The target was a host attachment protein from Bacteroidota, or possibly one domain of it: MRKRVGIWLDFNEANIIELGAGGKKDVKITTVPSGIEHYHPKGGARSKTPYGPMDQMSEKTYLERRKAQEKAYFKKLMEAVKDADDLFIFGPAEAREGLEKAIRANNNFRPRLWGSERVDYITQNQKVAKVRDFFSERNIF

The starting design was an 89-residue minibinder: MVDFKKLGEKIKEYLEKKEGVEKIKIIVNEFLLYVAVKLSKDKNEEEVEEFAQELIEKFLKDYDVKVWYYYDKEKGSYVLEFFIFEKDN

Predicted complex (target, then binder):
């Protein structure tokens, strides 16, 4: 039986949605935080902590760390779904495209990437429905 | 803009005339062209790899391609799968 997984992601978190064999409610959802620090260029009254790590960094240092954090995030997601047979990814353009690029650059990544769709913020139920609908239309031999 | 529908039709026409091809499945969407080929029972693993290389050389040199093959024990033959994407700029 093929293991079919969808990933909705942005740069804050990803929802890994694994479809089960037991009908519409047989779904496993795992949330993976990105671990990405967000730059706060001004610390005014809106800031929770004016002395946070990002408030103390130069823009250049932040951008270098951000790139490394994004790479680590995509690597963590690929490891989390490495046993899937079929994969669908969706979400806001930048995070989704980054994961897509990381997957396509890795010739040892076993899951077959069937789709990559731009989808802005939607509910968890809509994410599950999107994954279910995507795979319900795929007939392979 | 790549027209995966036209590419898929060209590959299908070629494969329909190819010796050792039992079944062809093609899926096209905006993201990829998928081609699956069920080979005849007399094909071994080396011949499957040669078949894949020939198809890539003939049609897919300008694309980003991922290839899998596996032996289908129920049917007694190999299945060869191509996932074809536009190259990144």
């Amino acid at each position: 039986m093929r293991k079919r997984v969808g990933i909705w992601l942005d740069f804050n978190e990803a929802n890994i949605i694994e479809l089960g064999a037991g009908g519409k409610k047989d779904v496993k959802i795992t949330t993976v935080p990105s671990g990405i620090e967000h730059y706060h260029p001004k610390g005014g009254a809106r800031s929770k902590t004016p002395y946070g790590p990002m408030d103390q960094m130069s823009e250049k240092t932040y951008l270098e760390r951000r790139k490394a954090q994004e790479k680590a995030y995509f690597k963590k997601l690929m490891e989390a779904v490495k046993d899937a047979d079929d994969l669908f990814i969706f979400g806001p353009a930048e995070a989704r495209e980054g994961l897509e690029k990381a997957i396509r650059a890795n010739n040892n990544f076993r899951p077959r990437l069937w789709g990559s769709e731009r989808v802005d913020y939607i509910t968890q139920n809509q994410k599950v429905a999107k994954v279910r609908d995507f795979f319900s239309e795929r007939n392979i031999f | 803009m790549v027209d995966f529908k036209k590419l898929g039709e060209k590959i299908k026409e070629y494969l329909e005339k190819k010796e050792g091809v039992e079944k062809i499945k093609i899926i096209v969407n905006e993201f990829l062209l998928y081609v699956a080929v069920k080979l005849s029972k007399d094909k071994n693993e080396e011949e499957v790899e040669e078949f894949a290389q020939e198809l890539i050389e003939k049609f897919l040199k300008d694309y980003d391609v991922k290839v899998w093959y596996y032996y289908d024990k129920e049917k007694g033959s190999y299945v060869l799968e191509f996932f074809i994407f536009e190259k990144d700029n």

The site ran from the target's helical R104 through a loop containing R110, P111, R112 and W114, and took in the chain's end, R138 to F141. The binder faced it with four strands and adjoining loops. All structures and binding outcomes here came from computer prediction, not from any assay. Each variant was made from the best design so far, called the parent.

Swapping in K38S gave a much weaker predicted binder. On the binder's second strand, K38 had lain against the target's F141, and the variant had no reliable pose. Serine may have been too short and polar to replace the lysine's hydrocarbon stem.

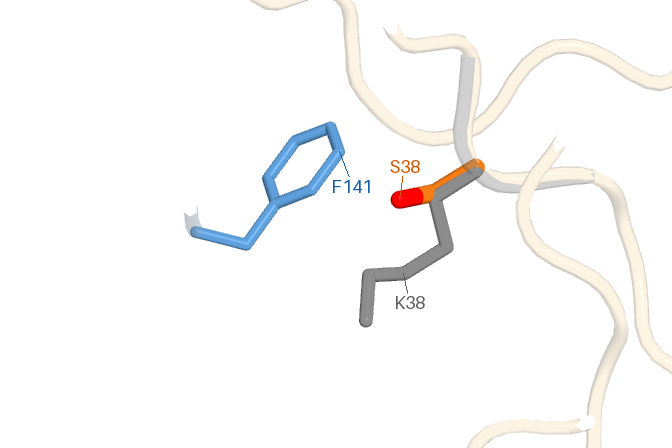
K38S overlaid on the parent's pose near target F141, with the old side chain gray, the new one orange and target residues blue. In every panel, a dashed line is a polar contact in that particular model; a bond that most other predictions lack is treated as absent in the text.

With K23E, K38E and F85L, the binder was expected to bind far less tightly. Both lysines had rested on the target's F141, and F85 on its R104. No dependable complex emerged, so the harm could not be divided between the charge reversals and the lost ring.

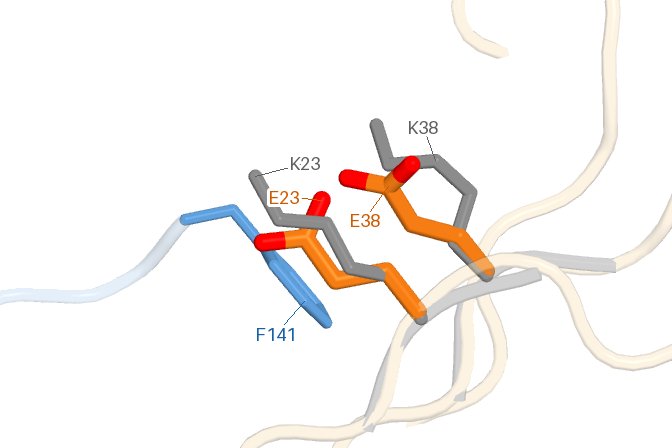
K23E and K38E overlaid on the parent's pose near target F141.

The variant carrying W68Y was modelled as a tighter binder and became the parent. The third-strand tryptophan had packed against the target's R112. Tyrosine kept that contact, added packing on R110, and hydrogen-bonded to the backbone of R110 and P111. A ring tipped with a hydroxyl apparently suited a loop offering both arginine stems and exposed backbone.

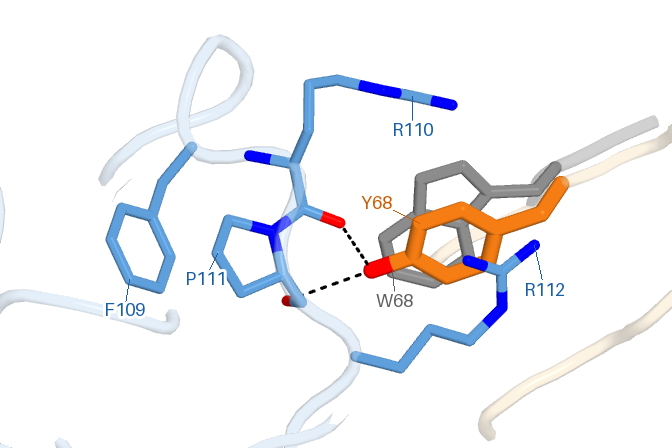
W68Y beside target R110, P111 and R112.

V37Y with K38V was classed as neutral for predicted affinity and was not kept. Neither new second-strand residue held a steady contact, and the binder's K23 and V79 also left the target's F141. Packing there could evidently be reduced, so its loss alone did not explain K38S.

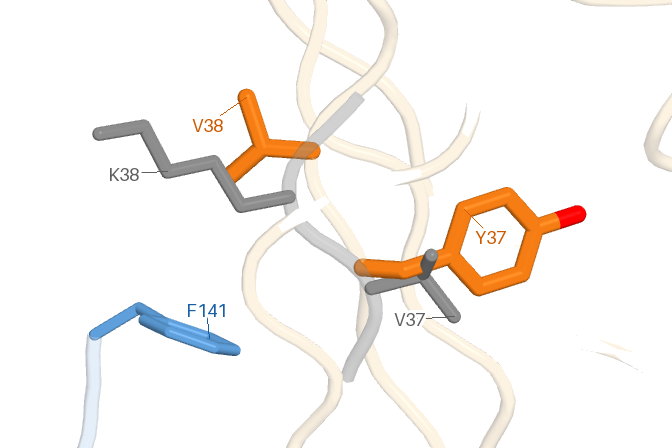
V37Y and K38V near target F141.

Introducing Y68L sharply decreased the computed affinity. Leucine touched the target's N107 and R110 but could not supply tyrosine's hydrogen bonds. The pose shifted, and new contacts from the binder's I27 and N29 to W114 apparently did not compensate.

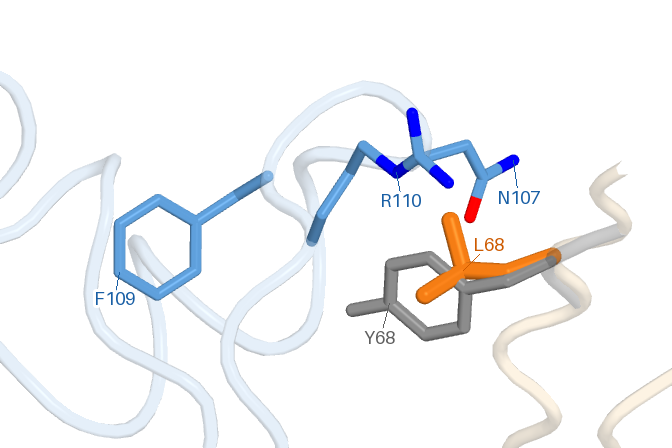
Y68L near target N107, F109 and R110, with the old binder overlaid on the new pose.

According to the prediction, I24V, N29E and F31L made the binder worse at holding the target. Position 24 remained marginal, and E29 gained a salt bridge to the target's R138. However, the loop residue F31 had spread across the target's E100 and L113 through S116, where leucine found no lasting contact. The binder's D64 and K66 also lost their hold on R104. Removing the ring was a plausible cause, though it was not tested alone.

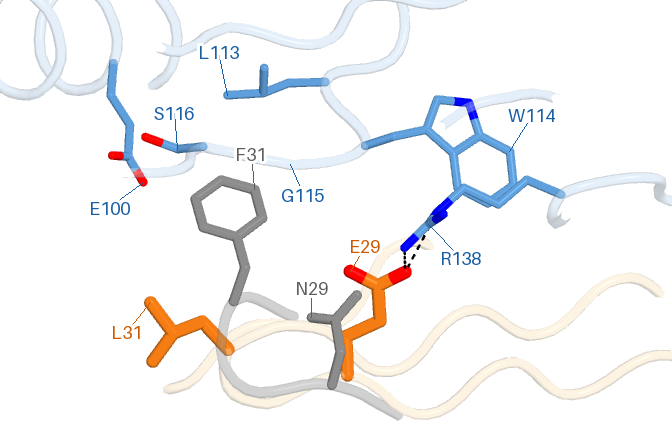
F31L and N29E with target E100, L113 to S116 and R138.

Swapping in I24L and F83W left a far weaker binder in the model. Position 24 still only grazed the target's F141, and the fourth-strand tryptophan met R112 and W114 as phenylalanine had. Yet the pose moved, breaking the binder's Y68 hydrogen bonds and its E81 salt bridge to R112. The larger ring may have crowded these neighbors.

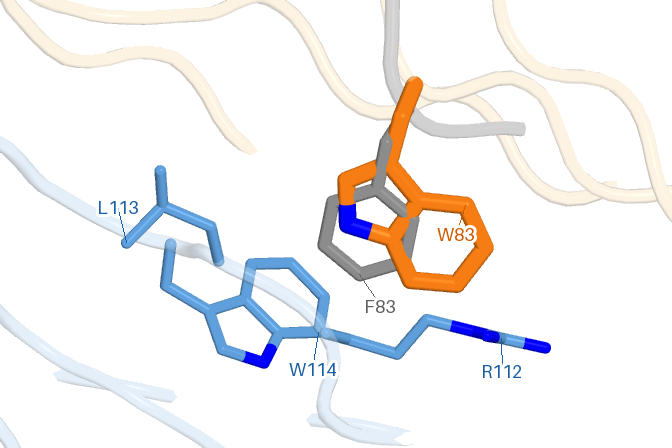
F83W against target R112, L113 and W114.

With E81A, binding was expected to be much looser. Alanine removed the fourth strand's salt bridge to the target's R112, and the binder's Y68 lost its backbone hydrogen bonds as well. The glutamate probably helped hold the target loop in register with the tyrosine.

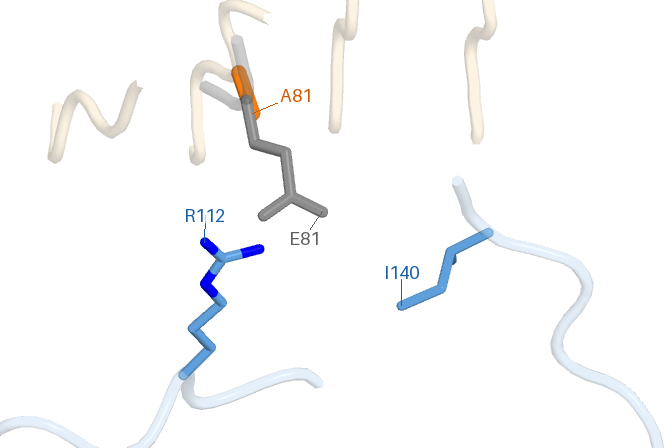
E81A near target R112 and I140.

The combination of K23R, K38R and E81P was also predicted to bind far more loosely. The arginines replaced lysines lying on the target's F141, and no trustworthy pose remained. Proline both removed the acid paired with R112 and was ill suited to a strand, making it the likeliest culprit.

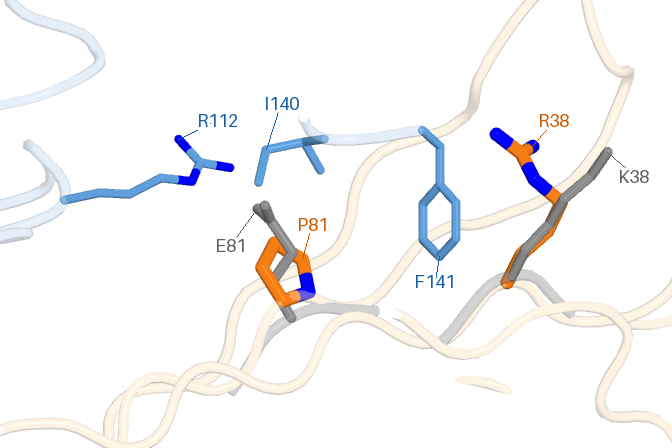
E81P and K38R overlaid on the parent's pose near target R112, I140 and F141.

F85E fell among the edits that strongly reduced predicted affinity. The fourth-strand phenylalanine had packed on the target's R104, and glutamate formed a salt bridge with it instead. Meanwhile the binder's D64 and K66 lost their bonds to that arginine. A ring supporting its side chain seemed more useful here than another opposite charge.

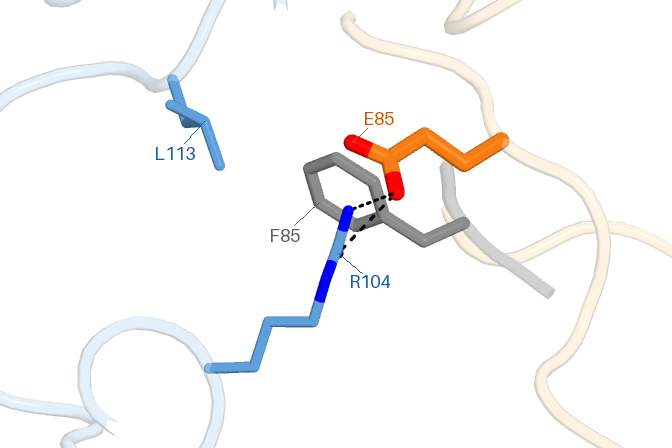
F85E beside target R104 and L113.

Introducing F31M and L32E greatly lowered the modelled affinity, and no pose could be assigned with confidence. F31 had covered the patch around the target's W114, which L32 also touched. Losing the ring and placing a charge by a nonpolar surface could each have contributed.

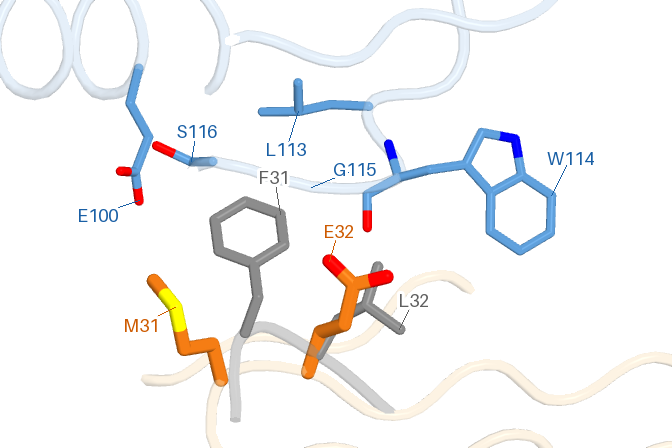
F31M and L32E overlaid on the parent's pose near target E100 and L113 to S116.

According to the prediction, K25H and A36M left the binder about as good at holding the target, and the parent stayed. Histidine gave up the first-strand lysine's hydrogen bond to the target's N139 backbone and only brushed F141. M36 lost contact with F141, as did the binder's K23, K38 and V79. This edge of the interface again appeared forgiving.

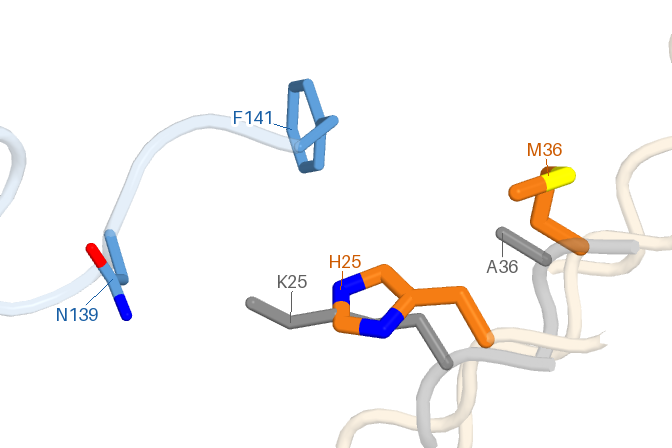
K25H and A36M near target N139 and F141.

Swapping in K38L and K66R produced a stronger predicted binder, and both edits were carried forward. Leucine kept the packing on the target's F141 without a charge. On the third strand, K66 had hydrogen-bonded to N107 and the backbone of R104 and N106, whereas arginine reached the backbone of I103, R104, N106 and F109. Its broad guanidinium group may have fitted the carbonyls at the helix end, although the two edits were not separated.

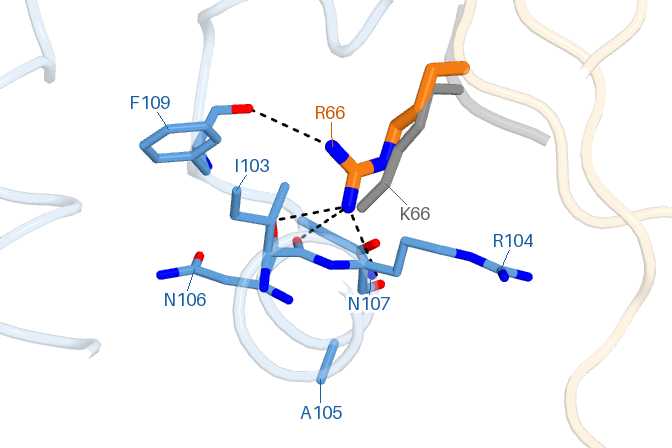
K66R among target I103 to N107 and F109.

With N29D, D64Q and D88L, the binder was expected to bind more tightly, and this variant became the parent. D29, on the first strand, turned a glancing contact into a salt bridge with the target's R138. Q64 exchanged a salt bridge to R104 for hydrogen bonds to its side chain and backbone. In the binder's terminal loop, L88 packed on R104 and A105, where aspartate had made little contact in the parent. The gain belonged to the set, but suggested that R104 could be well served by neutral partners.

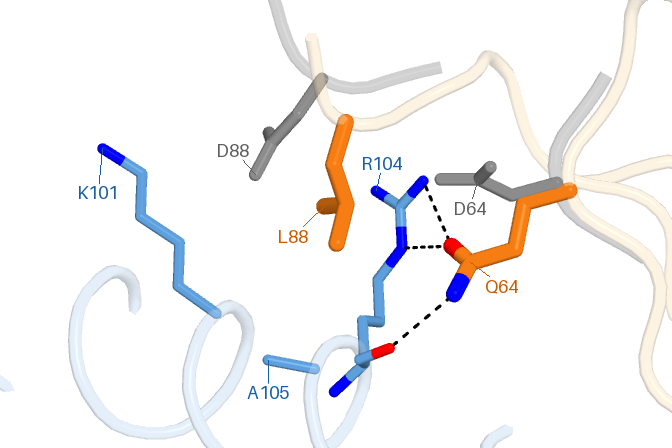
D88L and D64Q with target K101, R104 and A105.

The K25Q variant was modelled as binding about as tightly as the parent and was not adopted. Glutamine kept the lysine's packing on the target's F141, added I140, and hydrogen-bonded to the backbone of N139 and F141. The extra contacts brought no clear benefit, perhaps because they merely replaced bonds to water.

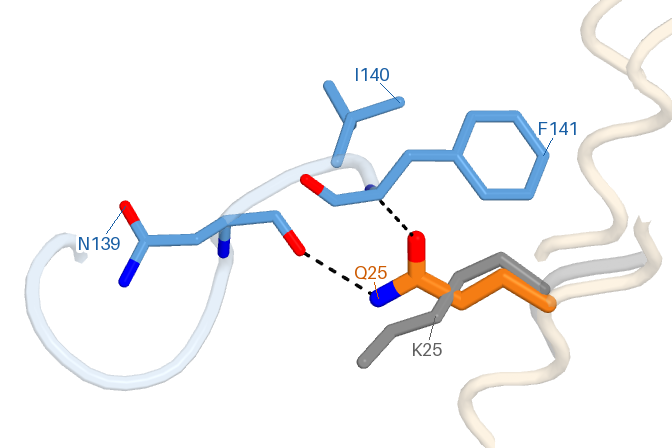
K25Q beside target N139, I140 and F141.

L32T was likewise classed as neutral in predicted affinity and set aside. Threonine scarcely reached the target's W114, on which the second-strand leucine had packed. The binder's F31, Y34 and F83 presumably covered that tryptophan well enough.

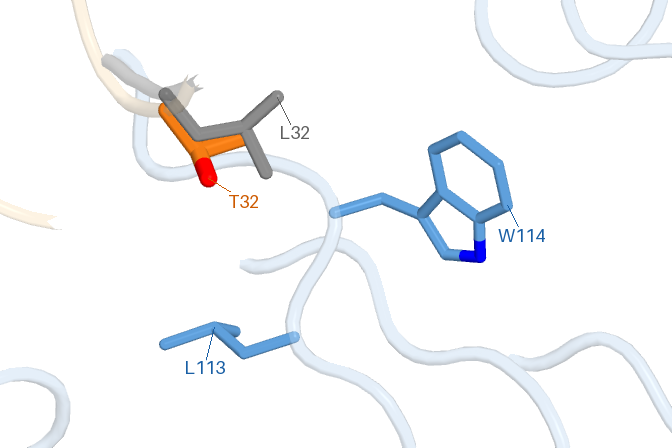
L32T near target L113 and W114.

Introducing D29N and L32V left the computed affinity essentially unchanged, and the parent was retained. The salt bridge to the target's R138 disappeared, and valine only skimmed W114. This suggested that the earlier gain from N29D, D64Q and D88L owed more to the edits around R104.

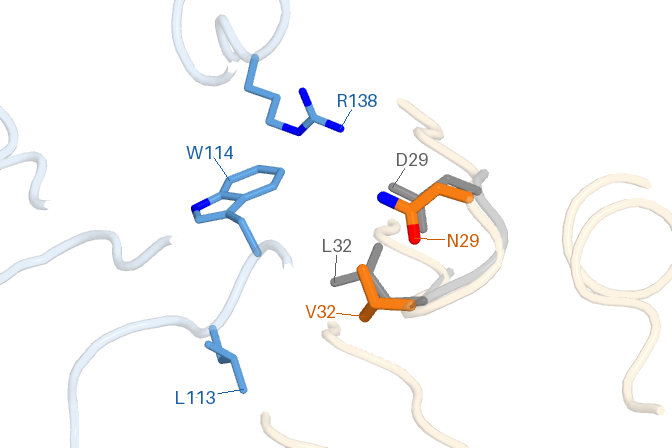
D29N and L32V near target L113, W114 and R138.

According to the prediction, K25L, Q64W and Y68E made the binder much worse at holding the target. L25 packed on the target's I140 and F141, but W64 lost glutamine's hydrogen bonds to R104. E68 formed a salt bridge with R112 while giving up tyrosine's backbone bonds, and the binder's R66 moved from the helix end toward F109, R110 and P111. The damage probably arose at position 64, 68 or both.

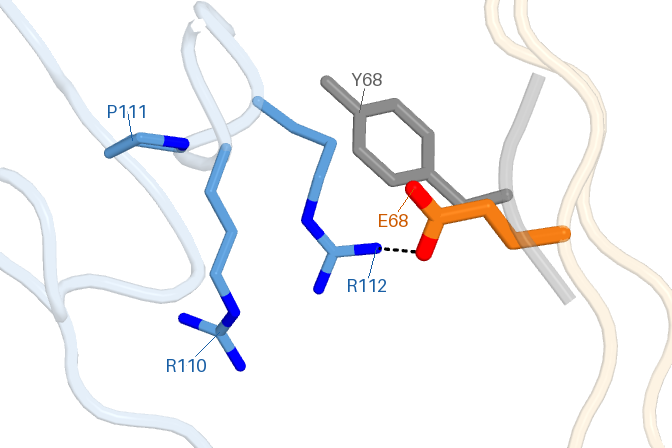
Y68E beside target R110, P111 and R112.

The best design carried N29D, K38L, D64Q, K66R, Y68 in place of W68, and D88L, and was predicted to bind far better than the start, with a confidently modelled interface: MVDFKKLGEKIKEYLEKKEGVEKIKIIVDEFLLYVAVLLSKDKNEEEVEEFAQELIEKFLKDYQVRVYYYYDKEKGSYVLEFFIFEKLN

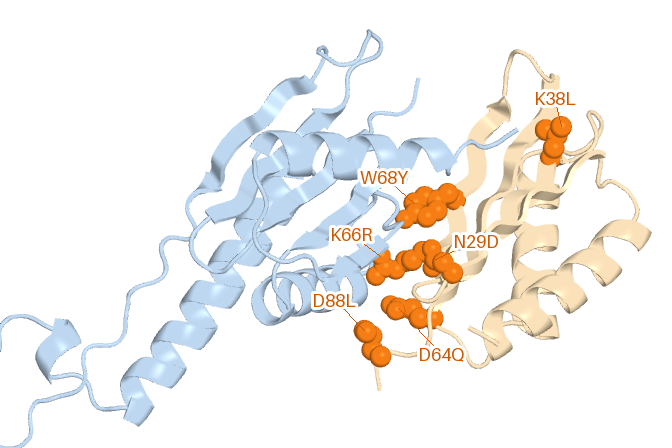
The final complex, with the target pale blue, the binder pale orange and side chains that differ from the start as orange spheres.

The predictions favored a binder anchored on the target's stretch from I103 to S116. The clearest preferences were for tyrosine at binder position 68, bonding to the loop backbone, glutamate at 81, pairing with R112, and phenylalanine at 85, packing on R104. Evidence from combined edits also supported phenylalanines at 31 and 83 around W114, arginine at 66 for the helix-end backbone, and glutamine at 64 and leucine at 88 beside R104.

Binder positions 25, 29 and 32 tolerated several side chains, and extra contacts toward the target's tail earned little. Position 38 did best as leucine, alongside K66R, and poorly as serine. The predictions argued against removing or enlarging the central aromatic rings, dropping the acid at 81, and trading ring packing for a salt bridge simply because the target offered an arginine.